Engineer: The target is a DUF433 domain-containing protein from Myxococcota, with this sequence: MSGRLPPVLVHHPHVEVRDDLLGGSPVVRGTRVPVRRLWAWHRKGVSVETLVKRYPTLGWAKVLGGLAFAYDNEELVEADLDRERALLEAEPERVPGRMDQTSLPFAKKPL

The starting design is a 75-residue minibinder: SLEEEERRLLAEERGNIAEMERLQREIDRLKAEIAAGGGSADLRLRLERAKDARIDVRFGNEIVKQRLRRVRAAM

Folding the sequences together gives this model.
Amino acid sequence: MSGRLPPVLVHHPHVEVRDDLLGGSPVVRGTRVPVRRLWAWHRKGVSVETLVKRYPTLGWAKVLGGLAFAYDNEELVEADLDRERALLEAEPERVPGRMDQTSLPFAKKPL
Amino acid sequence: SLEEEERRLLAEERGNIAEMERLQREIDRLKAEIAAGGGSADLRLRLERAKDARIDVRFGNEIVKQRLRRVRAAM
Repeated sequence: MSGRLPPVLVHHPHVEVRDDLLGGSPVVRGTRVPVRRLWAWHRKGVSVETLVKRYPTLGWAKVLGGLAFAYDNEELVEADLDRERALLEAEPERVPGRMDQTSLPFAKKPL
Repeated sequence: SLEEEERRLLAEERGNIAEMERLQREIDRLKAEIAAGGGSADLRLRLERAKDARIDVRFGNEIVKQRLRRVRAAM
């Protein structure tokens, strides 16, 4: 049963986890925006205000709610980031409509 | 049924590929707009969102491909 994530420890009203959506990744409720995406930028030092501007349909409450969920469920959200990295590195992206390109020695797609 | 599940997953995979292509075109258009117009803060935010969206669709499609492999193995 590969790809299973740790369980949700603390429920938050703006975050949902569905087995049929993004392999069970936590998402902002009613959207396909994964919490791991907001968390990754937050961890890089991107301000909450910038995240709200980047995702204007979420608004402050859902952005803050997603980050609050990540702080309360760090193991889950970090595992989701690790899963994304592993999965995307194992399946190198191919250029549509062109011959298959081998991975460049030093070029891996960032998460 | 397994055949019905396979059909649904194949349709999802095709949709994800089409969406990744649409997002790539949007990314390319935004990059060109920034280069031509000097790039407003709004354009740069939209570019970063489109790049993130494409990554998220790609991730979802890798999950679909994993499920397809499992369904086919069970058939």

Where does it sit?

Analyst: Its second helix, which carries every edit we discuss, lies across a largely helical site. The target offers aromatic W41 and Y55, basic R36, R37 and R54, and a stretch where L87 and L88 lie among acidic E84, E91 and E93. All structures and binding outcomes here are computed predictions, not measurements.

Engineer: With that design as the baseline, what does D to F at position 52 do?

Analyst: The candidate ranks far lower. The binder's D52 rests against target R37 and W41 and hydrogen-bonds to the tryptophan. With F52 there is no reliable placement of the binder, so there are no new contacts to explain the drop.

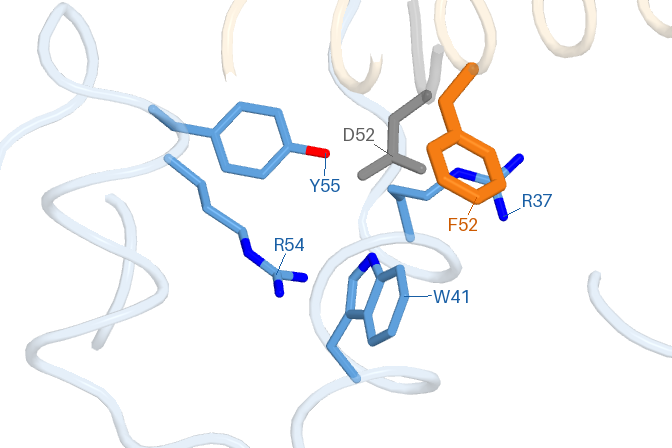
D to F at position 52, with the old side chain in gray, the new one in orange, and target R37, W41, R54 and Y55 in blue. Dashes in these pictures mark polar contacts in a single prediction; the text follows the consensus of the predictions, so the two can differ.

Engineer: What about R to F at position 49?

Analyst: It is expected to help greatly, and becomes the baseline. The arginine touches target R54 and Y55 and hydrogen-bonds to that R54's backbone. Phenylalanine instead nestles among target W41, T50, L51 and R54, while binder D52 gains a salt bridge to target R37. An aromatic ring probably suits this partly hydrophobic patch better than another positive charge.

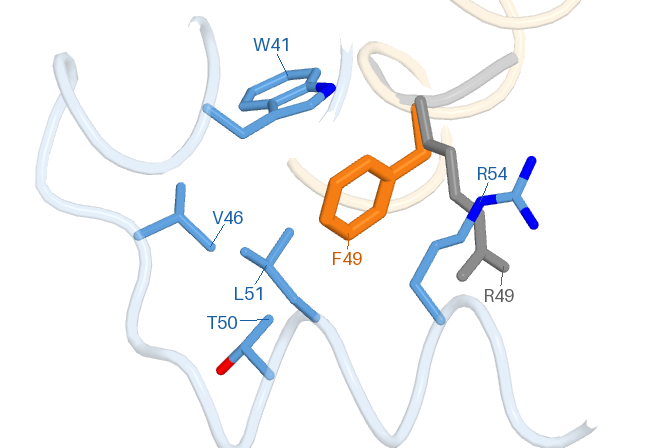
R to F at position 49 among target W41, T50, L51 and R54, with the old binder laid onto the new pose.

Engineer: And I to K at position 55?

Analyst: This candidate is superior by the score, so the baseline now carries F49 and K55. Isoleucine touches target E84, and lysine reaches both E84 and L88. Its positive charge may suit the nearby glutamate enough to offset being close to target R37, although no salt bridge appears.

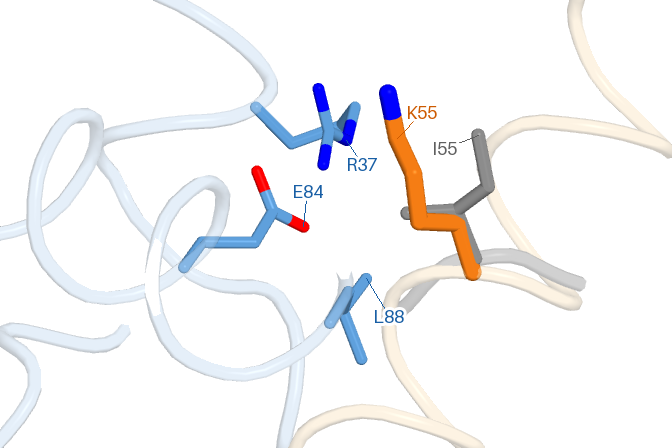
I to K at position 55, beside target R37, E84 and L88.

Engineer: How does I to R at position 63 fare?

Analyst: It is predicted to bind much worse. Isoleucine fits against target L22, G23 and L87. Arginine keeps the leucines but loses G23 and brings its charge near target R83, so repulsion and a poorer fit are plausible causes.

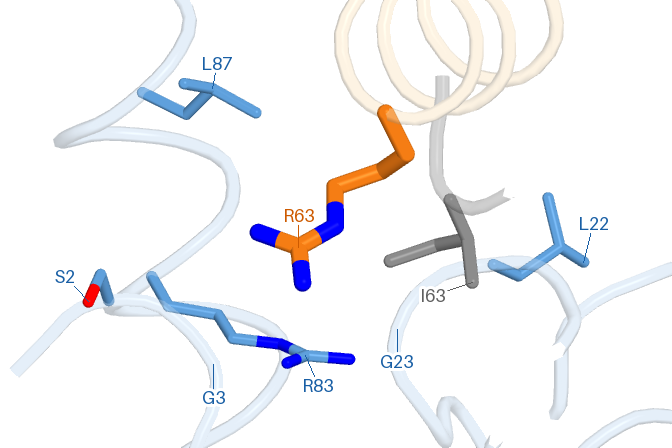
I to R at position 63, with target L22, G23, R83 and L87.

Engineer: What happens with R to K at position 58?

Analyst: The candidate is far inferior by the score. The binder's R58 hydrogen-bonds to the backbone of target L88 and E91, lies against L88 and E93, and forms a salt bridge with E93. Lysine retains only the L88 contact. Charge alone seems insufficient, as arginine's broad, flat end can donate hydrogen bonds in a geometry lysine cannot copy.

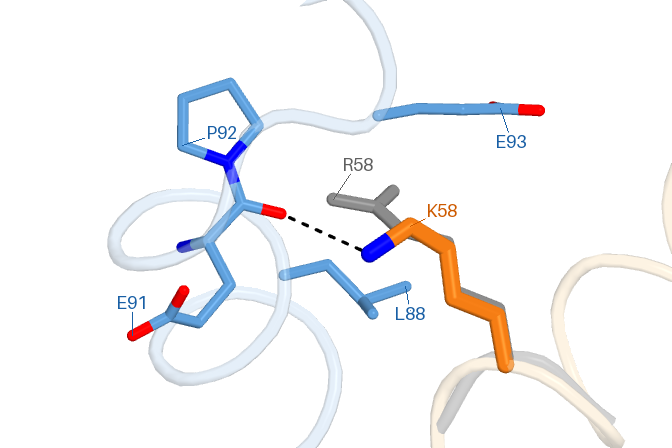
R to K at position 58, near target L88, E91, P92 and E93.

Engineer: And R to Y at position 54 of the binder?

Analyst: That is expected to hurt. The arginine forms a salt bridge with target E93, which tyrosine only grazes, and binder R58 loses its own bridge to E93. A neutral ring apparently cannot replace the charge pairing with this loop.

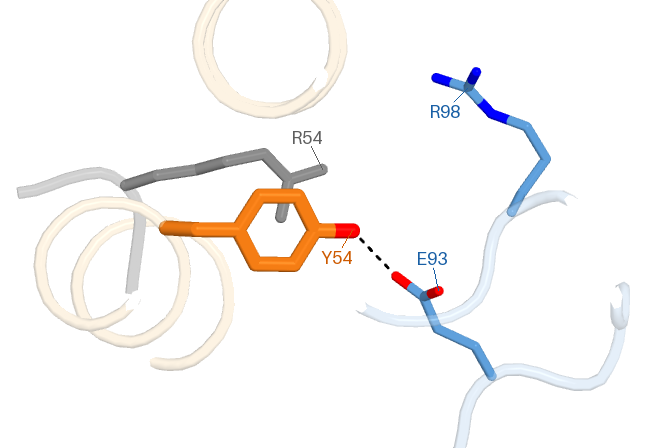
R to Y at position 54, with target E93 and R98.

Engineer: What does F to A at position 59 give?

Analyst: A much lower rank. Phenylalanine spans target R36, R83, E84 and L87, whereas alanine touches only E84 and L88. Binder R58 also loses its hydrogen bond to the target's L88 backbone. Removing the ring probably leaves the middle of the interface underfilled.

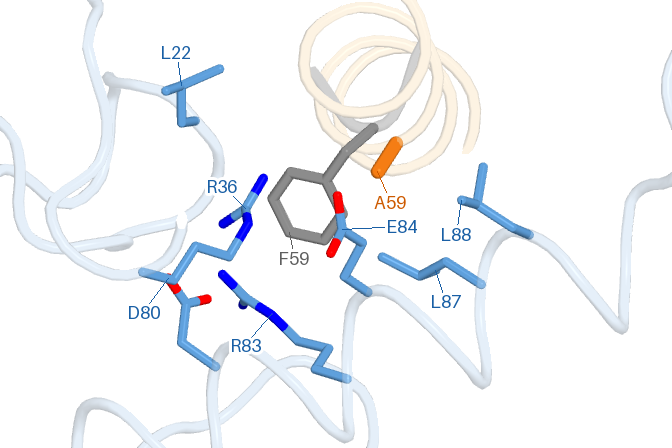
F to A at position 59, amid target R36, R83, E84, L87 and L88.

Engineer: How about D to V at position 52?

Analyst: It is predicted to be harmless, ranking about level, and the baseline stays. Valine still lies against target R37 and W41 but gives up aspartate's salt bridge and hydrogen bond to them. Nonpolar contact may compensate for those polar bonds.

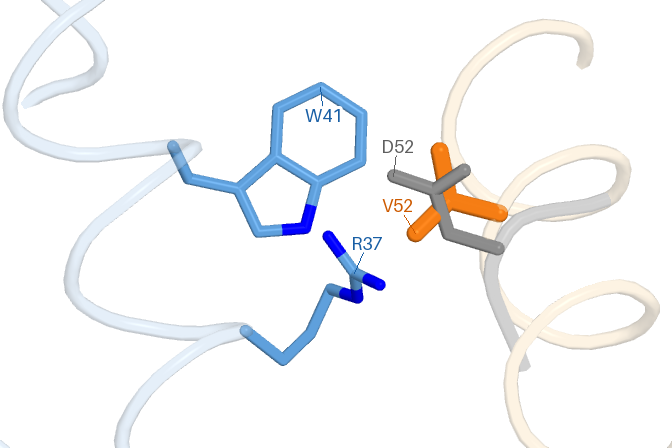
D to V at position 52, beside target R37 and W41.

Engineer: What about K to D at position 55?

Analyst: This edit is predicted to be very harmful. Lysine contacts target E84 and L88, but aspartate keeps only L88. A short acidic side chain is probably a poor neighbor for E84, which fits lysine ranking above isoleucine here.

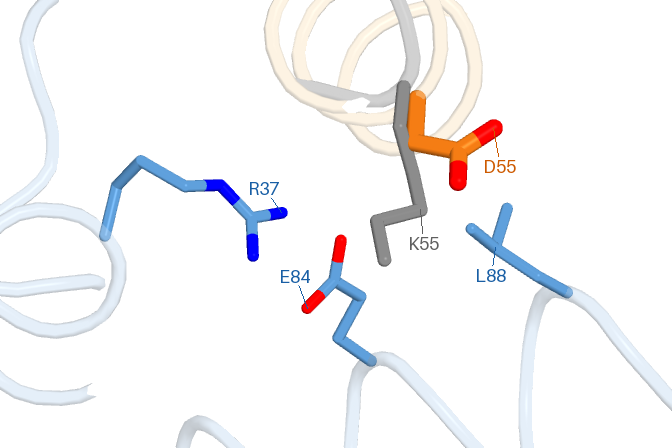
K to D at position 55, with target R37, E84 and L88.

Engineer: And I to D at position 63?

Analyst: It ranks far below the baseline. Aspartate touches target M1 and hydrogen-bonds to the G23 backbone, but abandons isoleucine's contacts with L22 and L87. Since both charges fare badly here, the position appears to want a hydrophobic side chain.

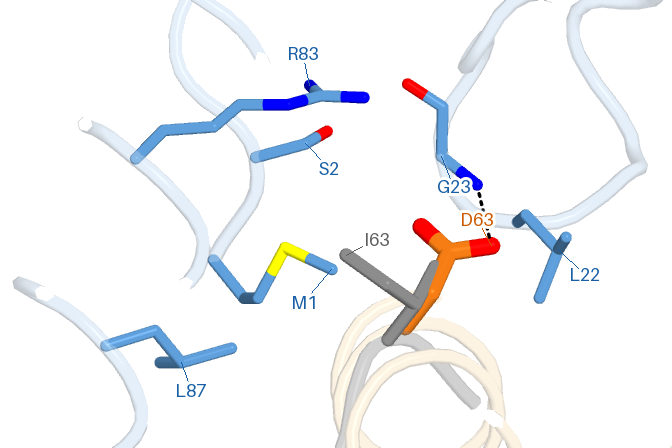
I to D at position 63, near target M1, L22, G23 and L87.

Engineer: What comes of D to W at position 42?

Analyst: The ranking is essentially unchanged, and the edit is not kept. Aspartate's salt bridge to target R54 gives way to tryptophan resting on target K53. The two interactions may be comparable, or this edge of the site may matter little.

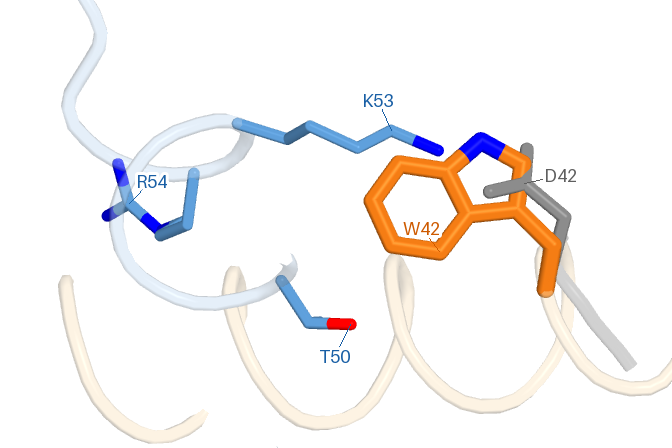
D to W at position 42, with target T50, K53 and R54.

Engineer: How does R to M at position 58 compare?

Analyst: Predicted binding is much worse. Methionine stays against target L88 but loses the backbone hydrogen bonds and the E93 salt bridge. Taken with the lysine candidate, this suggests that neither a long side chain nor a positive charge substitutes for arginine's guanidinium group.

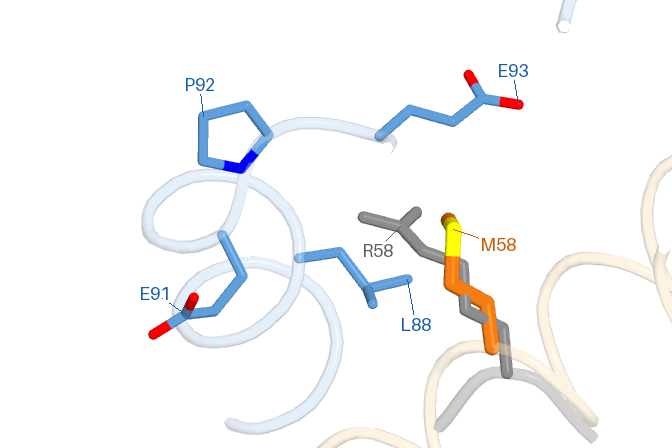
R to M at position 58, beside target L88, E91, P92 and E93.

Engineer: And E to D at position 62?

Analyst: It is expected to hurt a great deal. Glutamate lies against target L87 and E91, despite sharing E91's charge. Aspartate keeps L87 and remains near that charge but no longer packs against E91, and binder I63 loses target L22. Shortening the side chain may sacrifice contact without relieving repulsion.

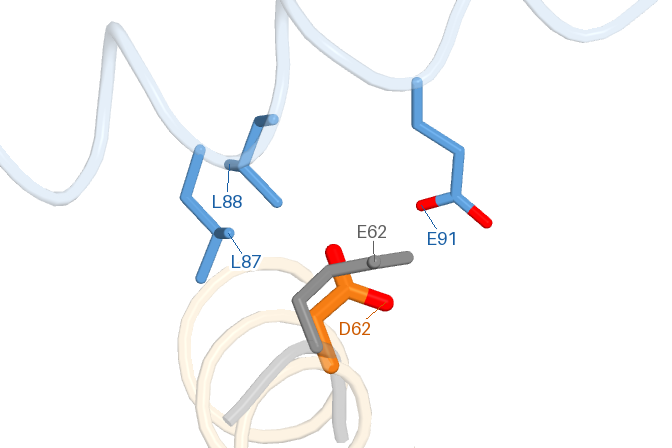
E to D at position 62, with target L87, L88 and E91.

Engineer: What about R to H at position 54 of the binder?

Analyst: The candidate is inferior by the score. The salt bridge to target E93 disappears, histidine finds no consistent partner, and the binder shifts. Histidine is usually neutral, as tyrosine is, which again points to the value of the charge pair.

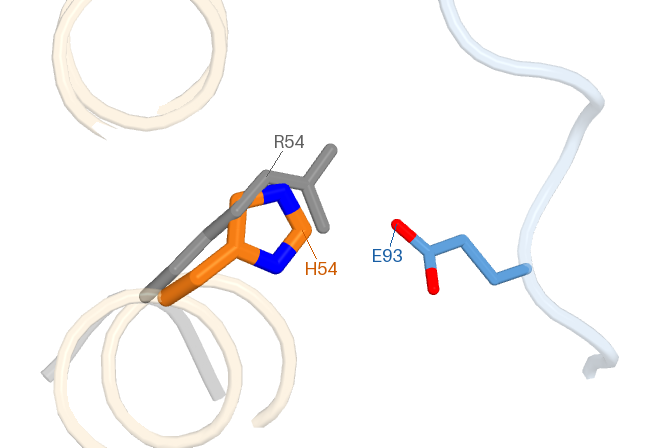
R to H at position 54, shown with target E93.

Engineer: What does E to Q at position 48 do?

Analyst: It ranks about the same, so the baseline keeps E48. Both side chains lean on target W41, suggesting that this contact does not depend on charge.

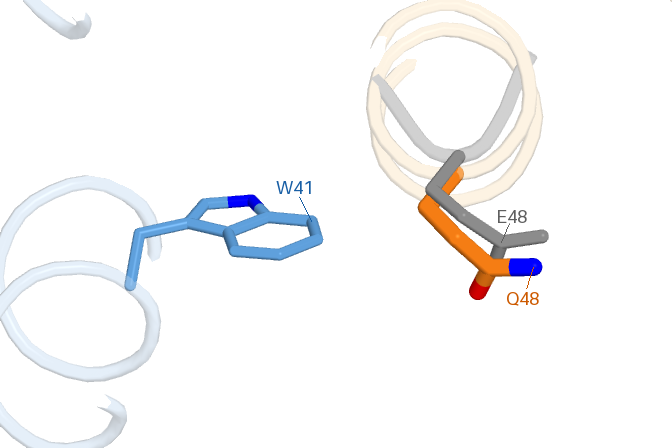
E to Q at position 48, next to target W41.

Engineer: And R to G at position 46?

Analyst: That is predicted to be neutral, and is not carried forward. Arginine lies against target R54, like charge beside like charge, while glycine hardly reaches it. Lost contact and relieved repulsion may cancel.

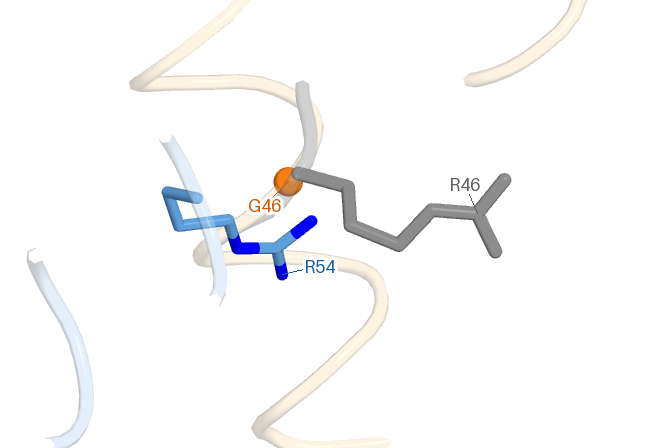
R to G at position 46, shown with target R54.

Engineer: What does D to F at position 52 do on the current baseline?

Analyst: It ranks higher and becomes the baseline. Phenylalanine keeps contact with target R37 and W41 without aspartate's salt bridge and hydrogen bond, and its ring may cover those flat side chains better than valine does. The same edit ranks far lower on the starting design, so its effect depends on F49, K55 or both; these candidates do not separate them.

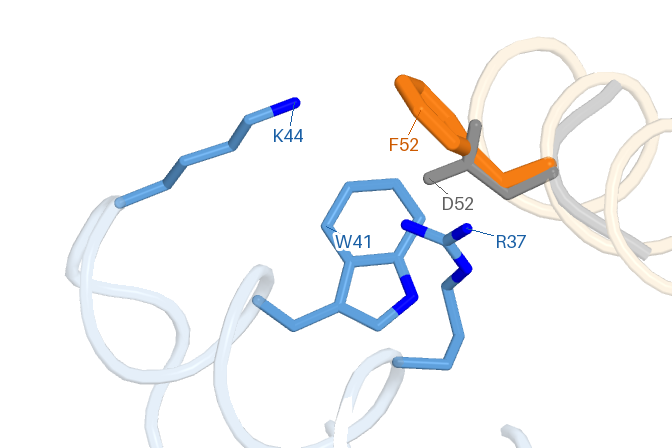
D to F at position 52, with target R37, W41 and K44.

Engineer: How about F to Q at position 49?

Analyst: It is predicted to bind far worse. In the baseline, phenylalanine contacts target W41, L51, R54 and Y55. Glutamine keeps only R54, hydrogen-bonding to its backbone as the starting arginine does, and the binder shifts. That bond seems a poor exchange for filling the hydrophobic patch.

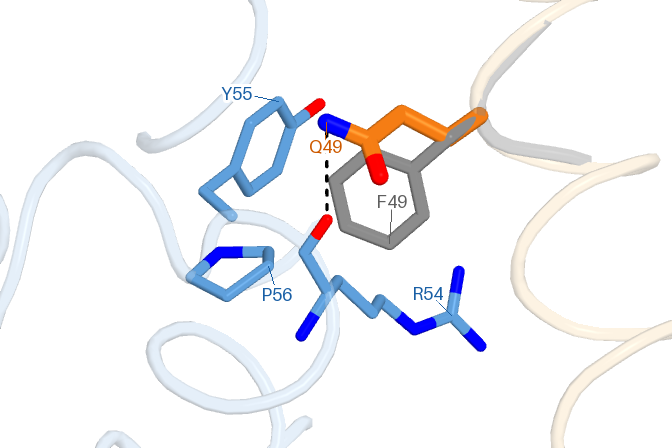
F to Q at position 49 near target R54, Y55 and P56, with the old binder laid onto the new pose.

Engineer: Which design ranks highest overall?

Analyst: The one carrying F49, F52 and K55. It ranks far above the start, and its predicted interface is confident. Its sequence is: SLEEEERRLLAEERGNIAEMERLQREIDRLKAEIAAGGGSADLRLRLEFAKFARKDVRFGNEIVKQRLRRVRAAM

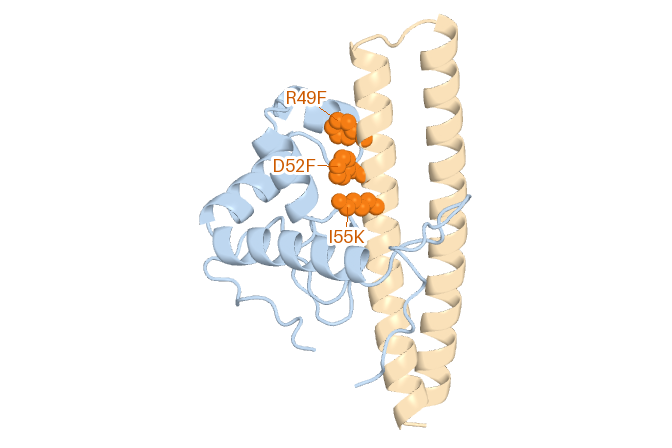
The whole final complex, with the target in pale blue, the binder in pale orange, and side chains that differ from the start as orange spheres.

Engineer: So what does this target want from a binder?

Analyst: The predictions favor a helix with well-fitted hydrophobic side chains: F49 against target W41, L51 and Y55, F59 across target R36, R83, E84 and L87, and I63 against target L22 and L87. An aromatic ring at binder position 52, on target R37 and W41, is favored with F49 and K55 present.

They also favor basic residues facing the acidic stretch. Binder R58 engages the target backbone and E93, binder R54 pairs with E93 too, and binder K55 lies beside target E84. Position 62 prefers glutamate's reach to aspartate's, while positions 42, 46 and 48 tolerate the edits tried.

By these predictions, avoid polar side chains at binder position 49, shrinking 59, charge at 63, an acid at 55, and replacing arginine at 54 or 58. Even edits that preserve charge can be costly, as at 58 and 62, and position 52 needs to be judged together with its neighbors.